# Designing a minibinder for a putative pre-16S rRNA nuclease

The target is a putative pre-16S rRNA nuclease from Cardiobacteriaceae.

Target sequence: MSVKWILGIDVGSKKTGVAVGQTVTGQARPLALICKPISQLQANNFSLFIKEWSVSCIVLGLPQLADKKLHPLEKSIRALANALEKTFSLPVYFADETLSSHEAKQRFGSRKEYDSAAAAVMIEDFIASNGYRI

Starting binder sequence: NFEELRKQDDYDDMETIIKKFVKLGGNKKVVKKMRKIVKDLKKKNASLAAVTKAQKKIPEIIAAN

Backbone model:
């Protein structure tokens, strides 16, 4: 079996968390925080992460709304997914972002990477639930 | 500085992965090999590039064993 590296992206309106994980043990770790508004976030902002880690697929957080309305960022998130898929020729999967700040803090502490810890937990949950798709 | 913080996170990730392999009953000789890789990198204060390369290799060793 081969190792597959996964890039996780947790987009916020002002900050975006980046993490990497791998399919052999299902472990992920925070990698970076991109402090750009979503309007300035481009696929090429992820180029170095994808190259450095030889990423084979991308998991992008997409929050679900309880009232059947689309999240305000959903259009921008889907646009980013399309751009990532076209720019890097990598499959992009969506994951429901349901992680609490408390859970991420418990695992990764209160270091500056804390803001990207949610992306790491998202990857681990995605692998555990959807690893067969990768 | 950023490089040192990044290398510490890389080392922590490798230790977490190795611990999971141990918990699943992984071969003790393979565990020793992987821990020696991490130990040697720390001892010589390896470059970020060398640490990242090792971090990518640890899961490959596990997958082969």
């Amino acid at each position: 079996m081969s190792v597959k590296w996964i890039l996780g992206i947790d987009v916020g309106s002002k900050k975006t968390g980046v993490a990497v994980g791998q399919t052999v043990t299902g472990q992920a770790r925070p990698l970076a925080l991109i402090c750009k508004p979503i309007s300035q976030l481009q696929a090429n902002n992820f180029s170095l992460f994808i190259k450095e880690w030889s990423v084979s697929c991308i998991v992008l957080g997409l929050p679900q709304l309880a009232d059947k309305k689309l999240h305000p960022l959903e259009k921008s998130i889907r646009a980013l997914a399309n751009a990532l898929e076209k720019t890097f020729s990598l499959p992009v999967y969506f994951a429901d972002e349901t992680l609490s700040s408390h859970e991420a803090k418990q695992r990764f502490g209160s270091r500056k990477e804390y803001d990207s810890a949610a992306a790491a937990v998202m990857i681990e949950d995605f692998i555990a639930s959807n690893g067969y798709r990768i | 500085n950023f490089e040192e913080l990044r290398k510490q996170d890389d080392y922590d990730d490798m230790e977490t992965i190795i611990k999971k392999f141990v918990k699943l009953g992984g071969n003790k000789k393979v565990v020793k090999k992987m821990r020696k890789i991490v130990k040697d990198l720390k001892k010589k204060n390896a470059s970020l590039a060398a640490v990242t390369k090792a971090q990518k290799k640890i899961p490959e060793i596990i997958a082969a064993n």

Every structure and every effect on binding described here is computed, not measured in an experiment.

## The end of helix 3 and the acidic stretch of helix 1

The first mutant is D12->E/E60->V. In the binder, D12 on helix 1 grazes target R111, and E60 on helix 3 rests against target V3. Does this mutant bind less well than the starting design, our running best?

Yes, it is predicted to bind far less well, and it cannot be placed reliably on the target. Without a trustworthy structure or separate swaps, neither change can be singled out.

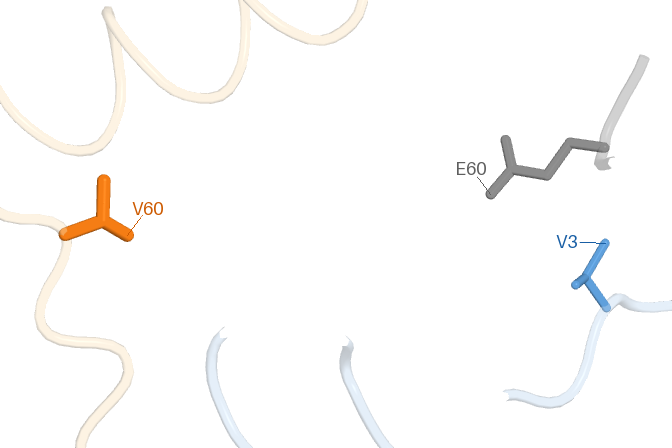
E60->V is shown near target V3, with the mutant laid onto the earlier design's pose, the old side chain gray, the new one orange and the target blue. The close-ups each come from a single predicted structure, whose polar contacts are dashed; only those that persist from model to model count as bonds in the text.

Binder I62, near the end of helix 3, lies against target V24. What does I62->V do to complex formation?

Complex formation is predicted to be disfavored. Valine still reaches target V24, but binder Q55 loses its hydrogen bond to target R29, and packing against target E52 passes from binder T52 to K56. The smaller side chain may let the helix settle differently.

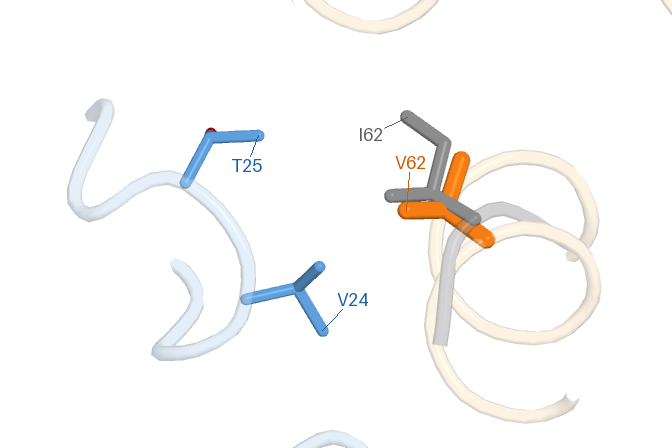
I62->V is shown beside target V24 and T25.

Next door, binder A63 also touches target V24. Would you class A63->S as affinity-enhancing, affinity-reducing or neutral?

It is predicted to be roughly neutral, and alanine stays. Serine keeps the contact and adds a hydrogen bond to the backbone of target M1. A bond to a chain end, probably mobile and surrounded by water, may be worth little.

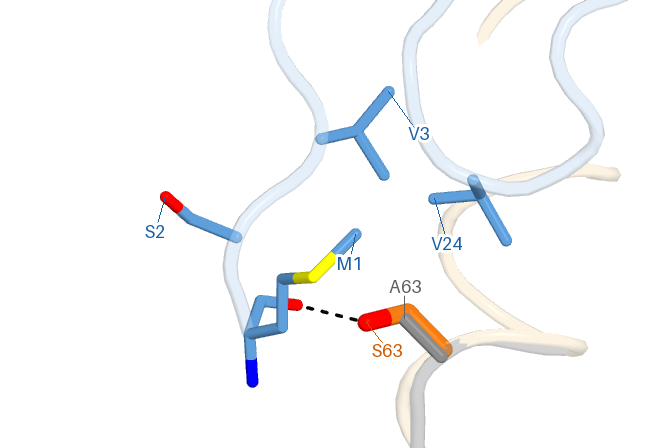
A63->S is shown with target M1, S2, V3 and V24.

On helix 1, binder D9 and D10 form salt bridges with target R111 and R29, respectively. How would you sum up the effect of D9->R/D10->W?

Predicted binding is greatly reduced, and no dependable pose emerges. Removing both acids and putting a positive charge and a bulky ring near the target's arginines is a plausible cause, though each swap's share is unknown.

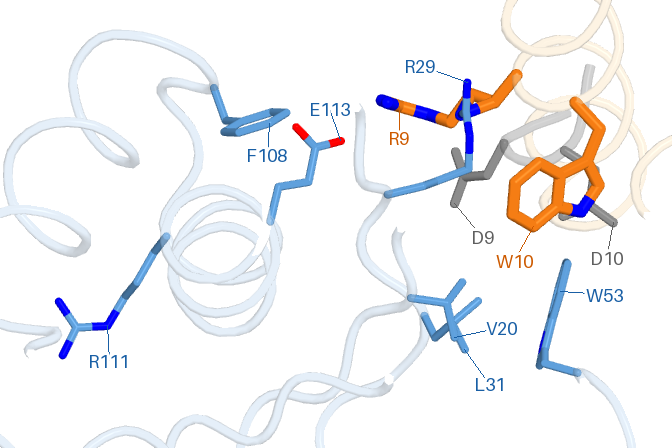
D9->R/D10->W is shown among target residues including R29, L31, F108 and R111.

## Along helices 1 and 3

Binder I17, on helix 1, leans on target Q27. Does the I17->M mutant bind less well than the running best?

No, it is predicted to bind better, and it becomes the running best. Methionine touches target Q22 and T25 as well as Q27, while binder D13 gains hydrogen bonds to target Q27 through its backbone and side chain. A longer, unbranched side chain probably follows this surface more easily than isoleucine does.

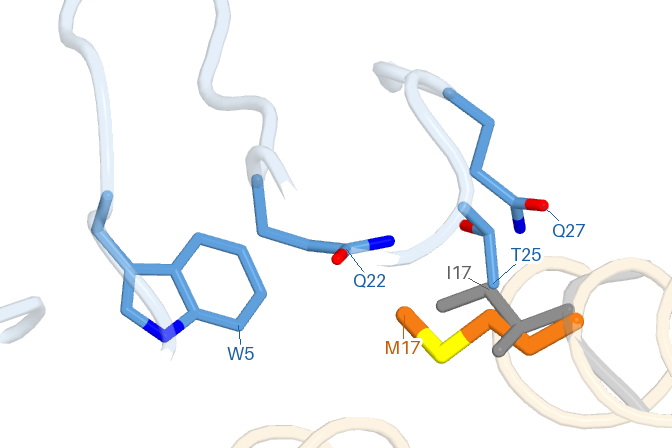
I17->M is shown with target W5, Q22, T25 and Q27.

Binder L5 only brushes target R111 and Y114, and binder K29, on helix 2, makes no lasting contact. How does L5->E/K29->T affect complex formation?

It is predicted to be disfavored. Neither new residue holds on to the target. Binder R6 gains a hydrogen bond to the backbone of target L31, but binder D13 loses its bonds to target Q27. That suggests a shift in helix 1, which either swap could cause.

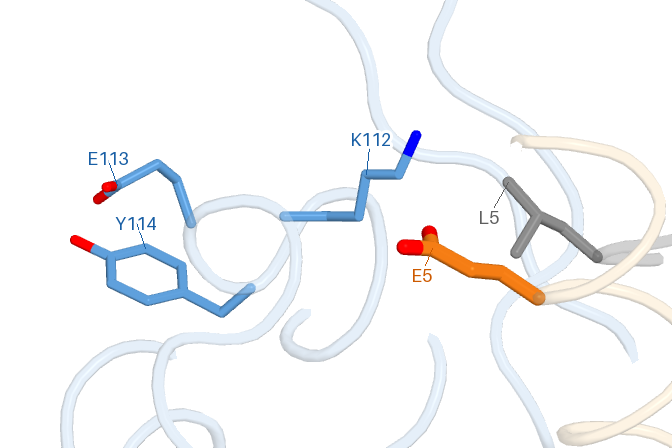
L5->E is shown near target K112, E113 and Y114.

In the running best, binder D12 has no persistent partner, while E60 still rests on target V3. Is D12->I/E60->D affinity-enhancing, affinity-reducing or neutral?

It is computed to be strongly affinity-reducing. Isoleucine finds no partner either, and the shorter aspartate hardly reaches target V3. Lost packing may contribute, but so small a change in contacts does not explain so large a drop.

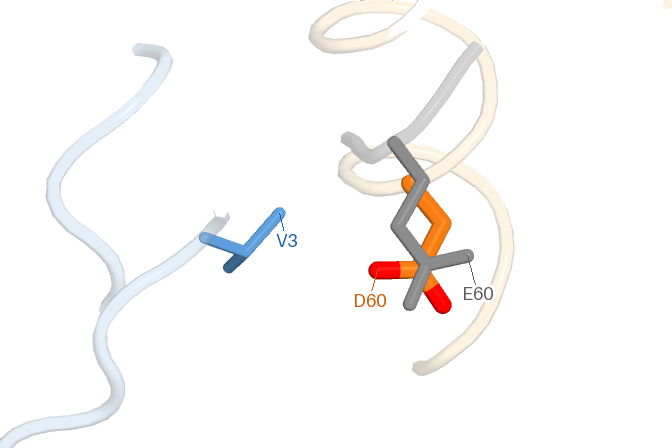
E60->D is shown beside target V3.

Binder T16, on helix 1, sits against target Q27. What is the consequence of T16->F for binding?

Modelled binding is reduced. Phenylalanine still touches target Q27, but the hydrogen bonds between that glutamine and binder D13 disappear. The large ring may nudge the glutamine out of position.

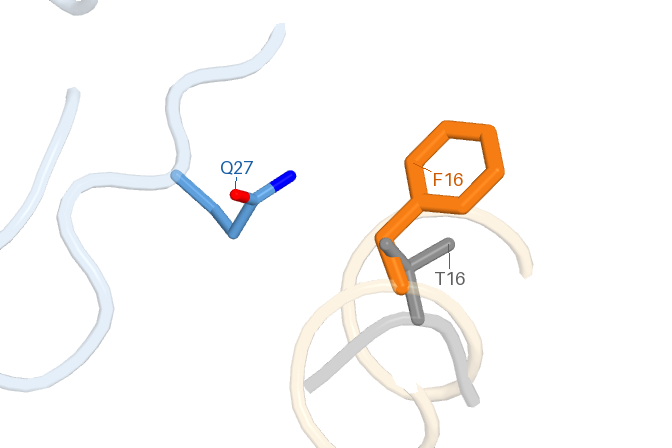
T16->F is shown next to target Q27.

On helix 3, binder P59 nestles among target V3, Q22 and V24. Does P59->F bind less well than the running best?

Yes, far less well by prediction, with no reliable pose. Phenylalanine is hydrophobic like the target's valines, but it may need more room than the compact proline leaves.

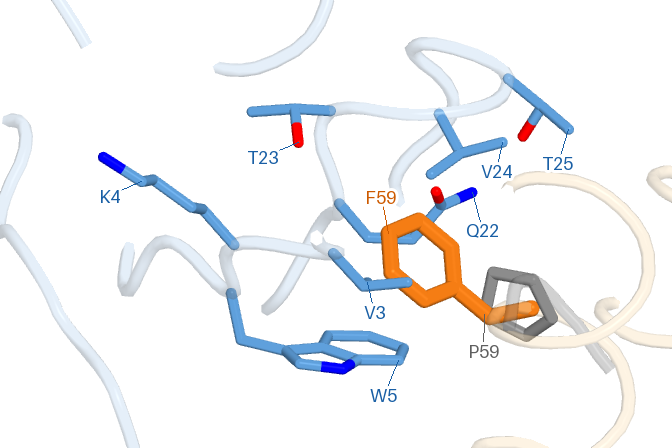
P59->F is shown near target V3, W5, Q22 and V24, with the mutant laid onto the earlier design's pose.

## The charged positions and the helix 3 proline

Binder D9 forms a salt bridge with target R111, while binder D12 remains unpartnered. What do you expect D9->Y/D12->Q to do to complex formation?

Complex formation is predicted to be favored, and both swaps join I17->M in the running best. Tyrosine gives up the salt bridge and lies against target P30 and F108, while glutamine makes no stable contact. An aromatic ring suits such nonpolar neighbors, but glutamine also favors a helix more than aspartate does, so the credit belongs to the pair.

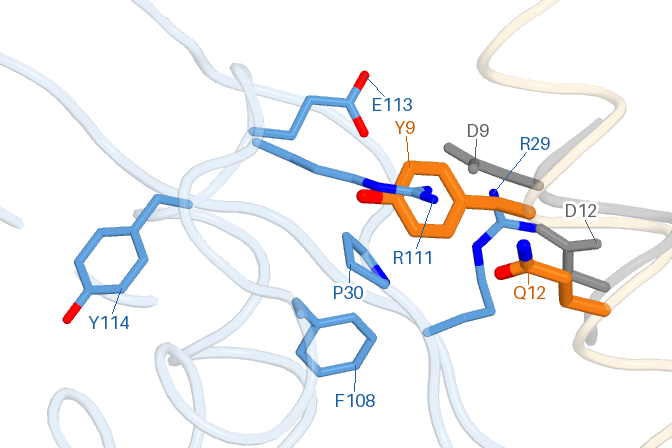
D9->Y/D12->Q is shown with target residues including P30, F108, R111 and Y114.

Further along helix 1, binder K20 touches target T25 and donates a hydrogen bond to its backbone. Does K20->D enhance affinity, reduce it or leave it alone?

It sharply reduces predicted affinity, and the binder's placement becomes uncertain. Aspartate is shorter than lysine and cannot donate that bond, so this design may lose an anchor with nothing to make up for it.

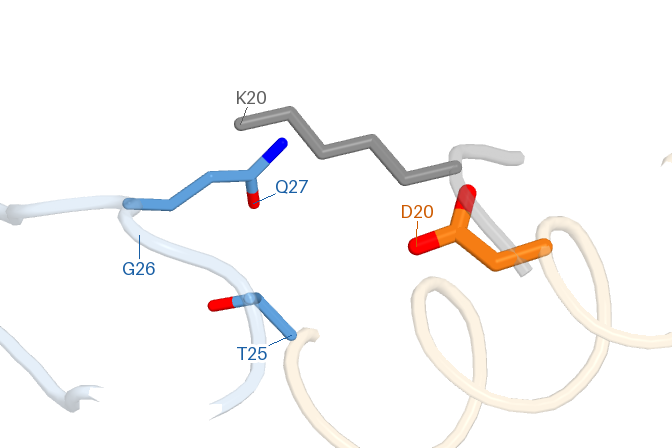
K20->D is shown beside target T25, G26 and Q27.

Binder P59 still fits against target V3, Q22 and V24. How would you summarize binding after P59->H?

It is predicted to be greatly reduced, again without a credible pose. Histidine is more polar than phenylalanine yet fares similarly, which points to the bulk of the ring or the loss of proline's backbone geometry.

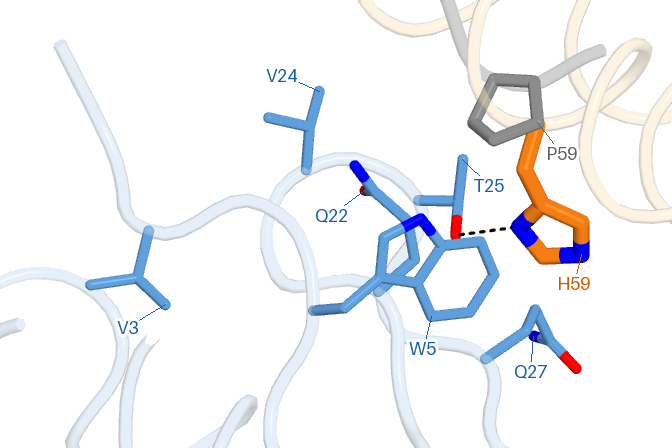
P59->H is shown among target residues including V3, W5, Q22 and V24.

Binder R6 forms a salt bridge with target E52, touches target L31 and lies near the like charge of target R29. Binder Y9 rests on target P30 and F108. Does R6->E/Y9->E bind less well than the running best?

Yes, it is expected to bind far less well. Neither glutamate keeps a steady contact. Binder P59 picks up target W5, but binder L5, D13 and M17 lose their packing against target E113, R29 and Q22, respectively. Removing a salt bridge and an aromatic contact together appears to loosen much of helix 1.

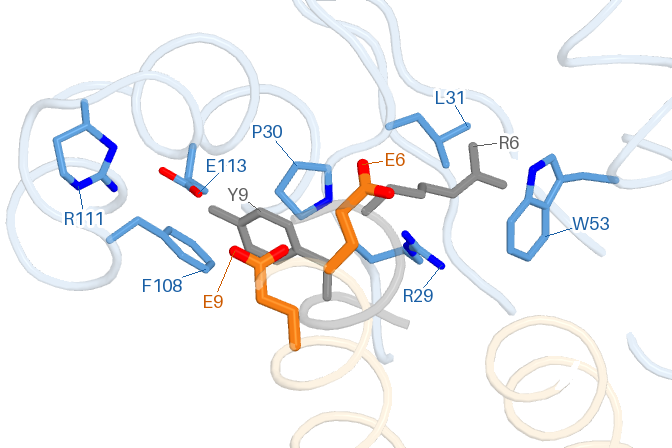
R6->E/Y9->E is shown with target residues including R29, P30, L31 and F108.

On helix 3, binder K56 lies against target W5 and W53 and hydrogen-bonds to the backbone of target E52. Binder E60 touches target V3. What happens to complex formation with K56->E/E60->S?

It is predicted to be strongly disfavored, and the pose is too uncertain to read. Lysine's long chain and positive tip suit tryptophan rings in a way that glutamate cannot match, and serine may be too short for target V3. Either loss could matter.

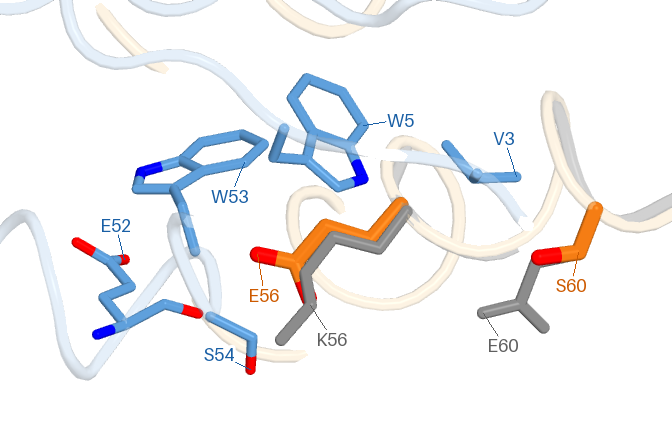
K56->E/E60->S is shown near target V3, W5, E52 and W53, with the mutant laid onto the earlier design's pose.

## The target-facing side of helix 1

Binder L5 now touches target E113, while binder D13 hydrogen-bonds to target Q27 and rests on target R29. Would you call L5->R/D13->L affinity-enhancing, affinity-reducing or neutral?

The prediction is strongly affinity-reducing. The new arginine forms a salt bridge with target E113 but presses against the like-charged target R111. Leucine keeps the contact with target R29 and loses the hydrogen bonds. Despite new packing by binder F2, Q55 and P59, binder R6 lets go of target E52 and L31, and binder M17 leaves target Q22. Repulsion and lost polar contacts probably outweigh the gains.

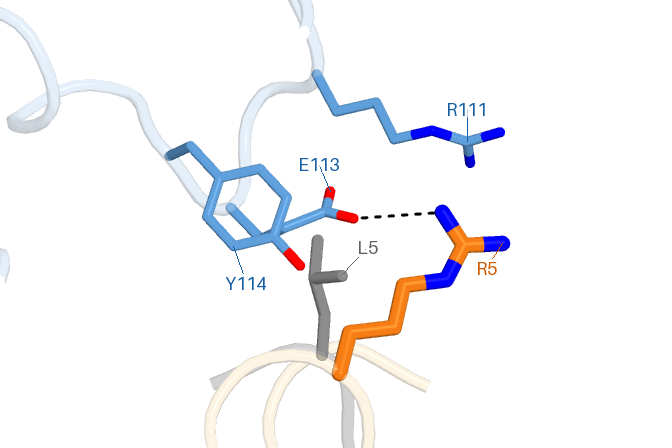
L5->R is shown with target R111, E113 and Y114, with the old binder laid onto the new pose.

In the running best, binder D13 still engages target Q27 and R29, and binder K20 holds the backbone of target T25. What does D13->Y/K20->D mean for binding?

Predicted binding is enhanced, and this mutant becomes the running best. Tyrosine spreads across target W5, Q27, A28 and R29 and hydrogen-bonds to the backbone of Q27, while the new aspartate also touches Q27. Binder T52 and K56 gain hydrogen bonds to target E52 and S54, respectively, and binder P59 reaches target W5. Binder R6 and M17 lose their contacts with target L31 and Q22.

K20->D alone is predicted to be very harmful in the same design, so the rescue traces to tyrosine, whose broad contact may replace the lysine as an anchor. Whether aspartate helps here or is merely tolerated is unknown.

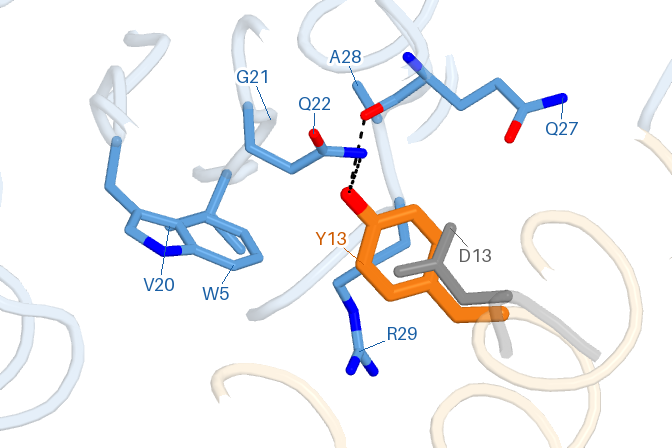
D13->Y is shown among target residues including W5, Q27, A28 and R29.

Binder R6 retains its salt bridge with target E52. Does R6->L bind less well than the running best?

Yes, far less well in the prediction, and no convincing pose is found. Leucine cannot pair with a glutamate. Together with the R6->E/Y9->E result, this suggests that the salt bridge secures the start of helix 1.

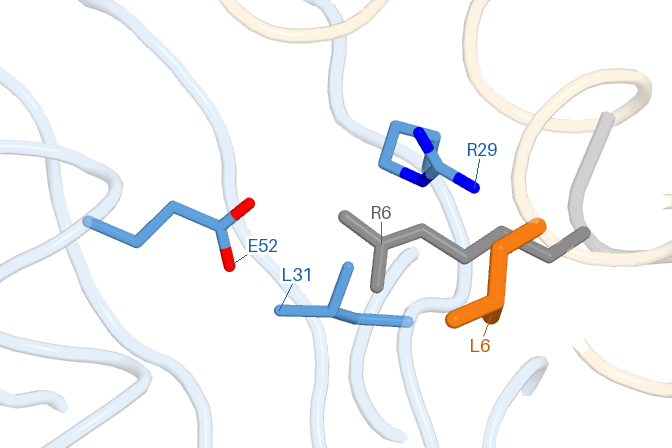
R6->L is shown near target R29, L31 and E52, with the mutant laid onto the earlier design's pose.

## The whole interface

The best design overall carries D9->Y/D12->Q/D13->Y/I17->M/K20->D. It is predicted to bind far better than the starting design, and its interface is modelled with confidence.

Final binder sequence: NFEELRKQYDYQYMETMIKDFVKLGGNKKVVKKMRKIVKDLKKKNASLAAVTKAQKKIPEIIAAN

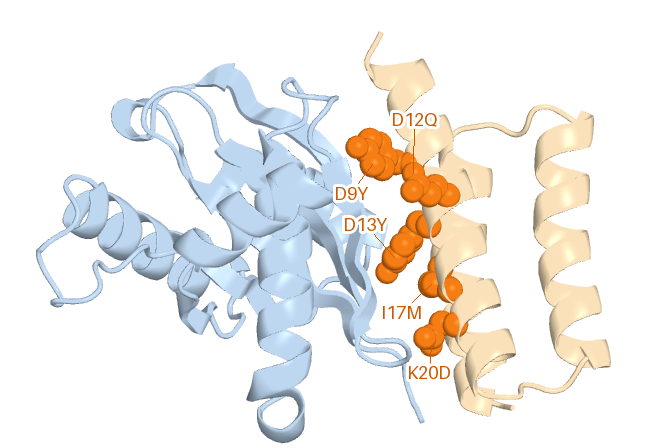
The final complex is shown with the target pale blue, the binder pale orange and the side chains that differ from the start as orange spheres.

On helix 1, the predictions favor charge pairing alongside broad packing. Keep binder R6 opposite target E52, and probably binder D10 opposite target R29, though D10 is never swapped alone. Tyrosine at binder position 13 covers target W5 and the strand from Q27 to R29, and flexible methionine at binder position 17 meets target T25. Binder Y9 and Q12 are favored as a pair. In the final model, Y9 joins binder F2 and L5 against target Y114, so its partners depend on the rest of the design.

On helix 3, the predictions favor the starting residues: a compact proline at 59, isoleucine over valine at 62, and a small alanine or serine at 63, all around target V24. Binder T52, Q55 and the long, positive K56 gather at target W53. Binder E60 is safest left against target V3, although the evidence for both K56 and E60 comes from double swaps.

The predictions argue against aromatic rings at binder position 59, phenylalanine at 16, removing the positive charge at 6 or 56, and aspartate at 20 without tyrosine at 13.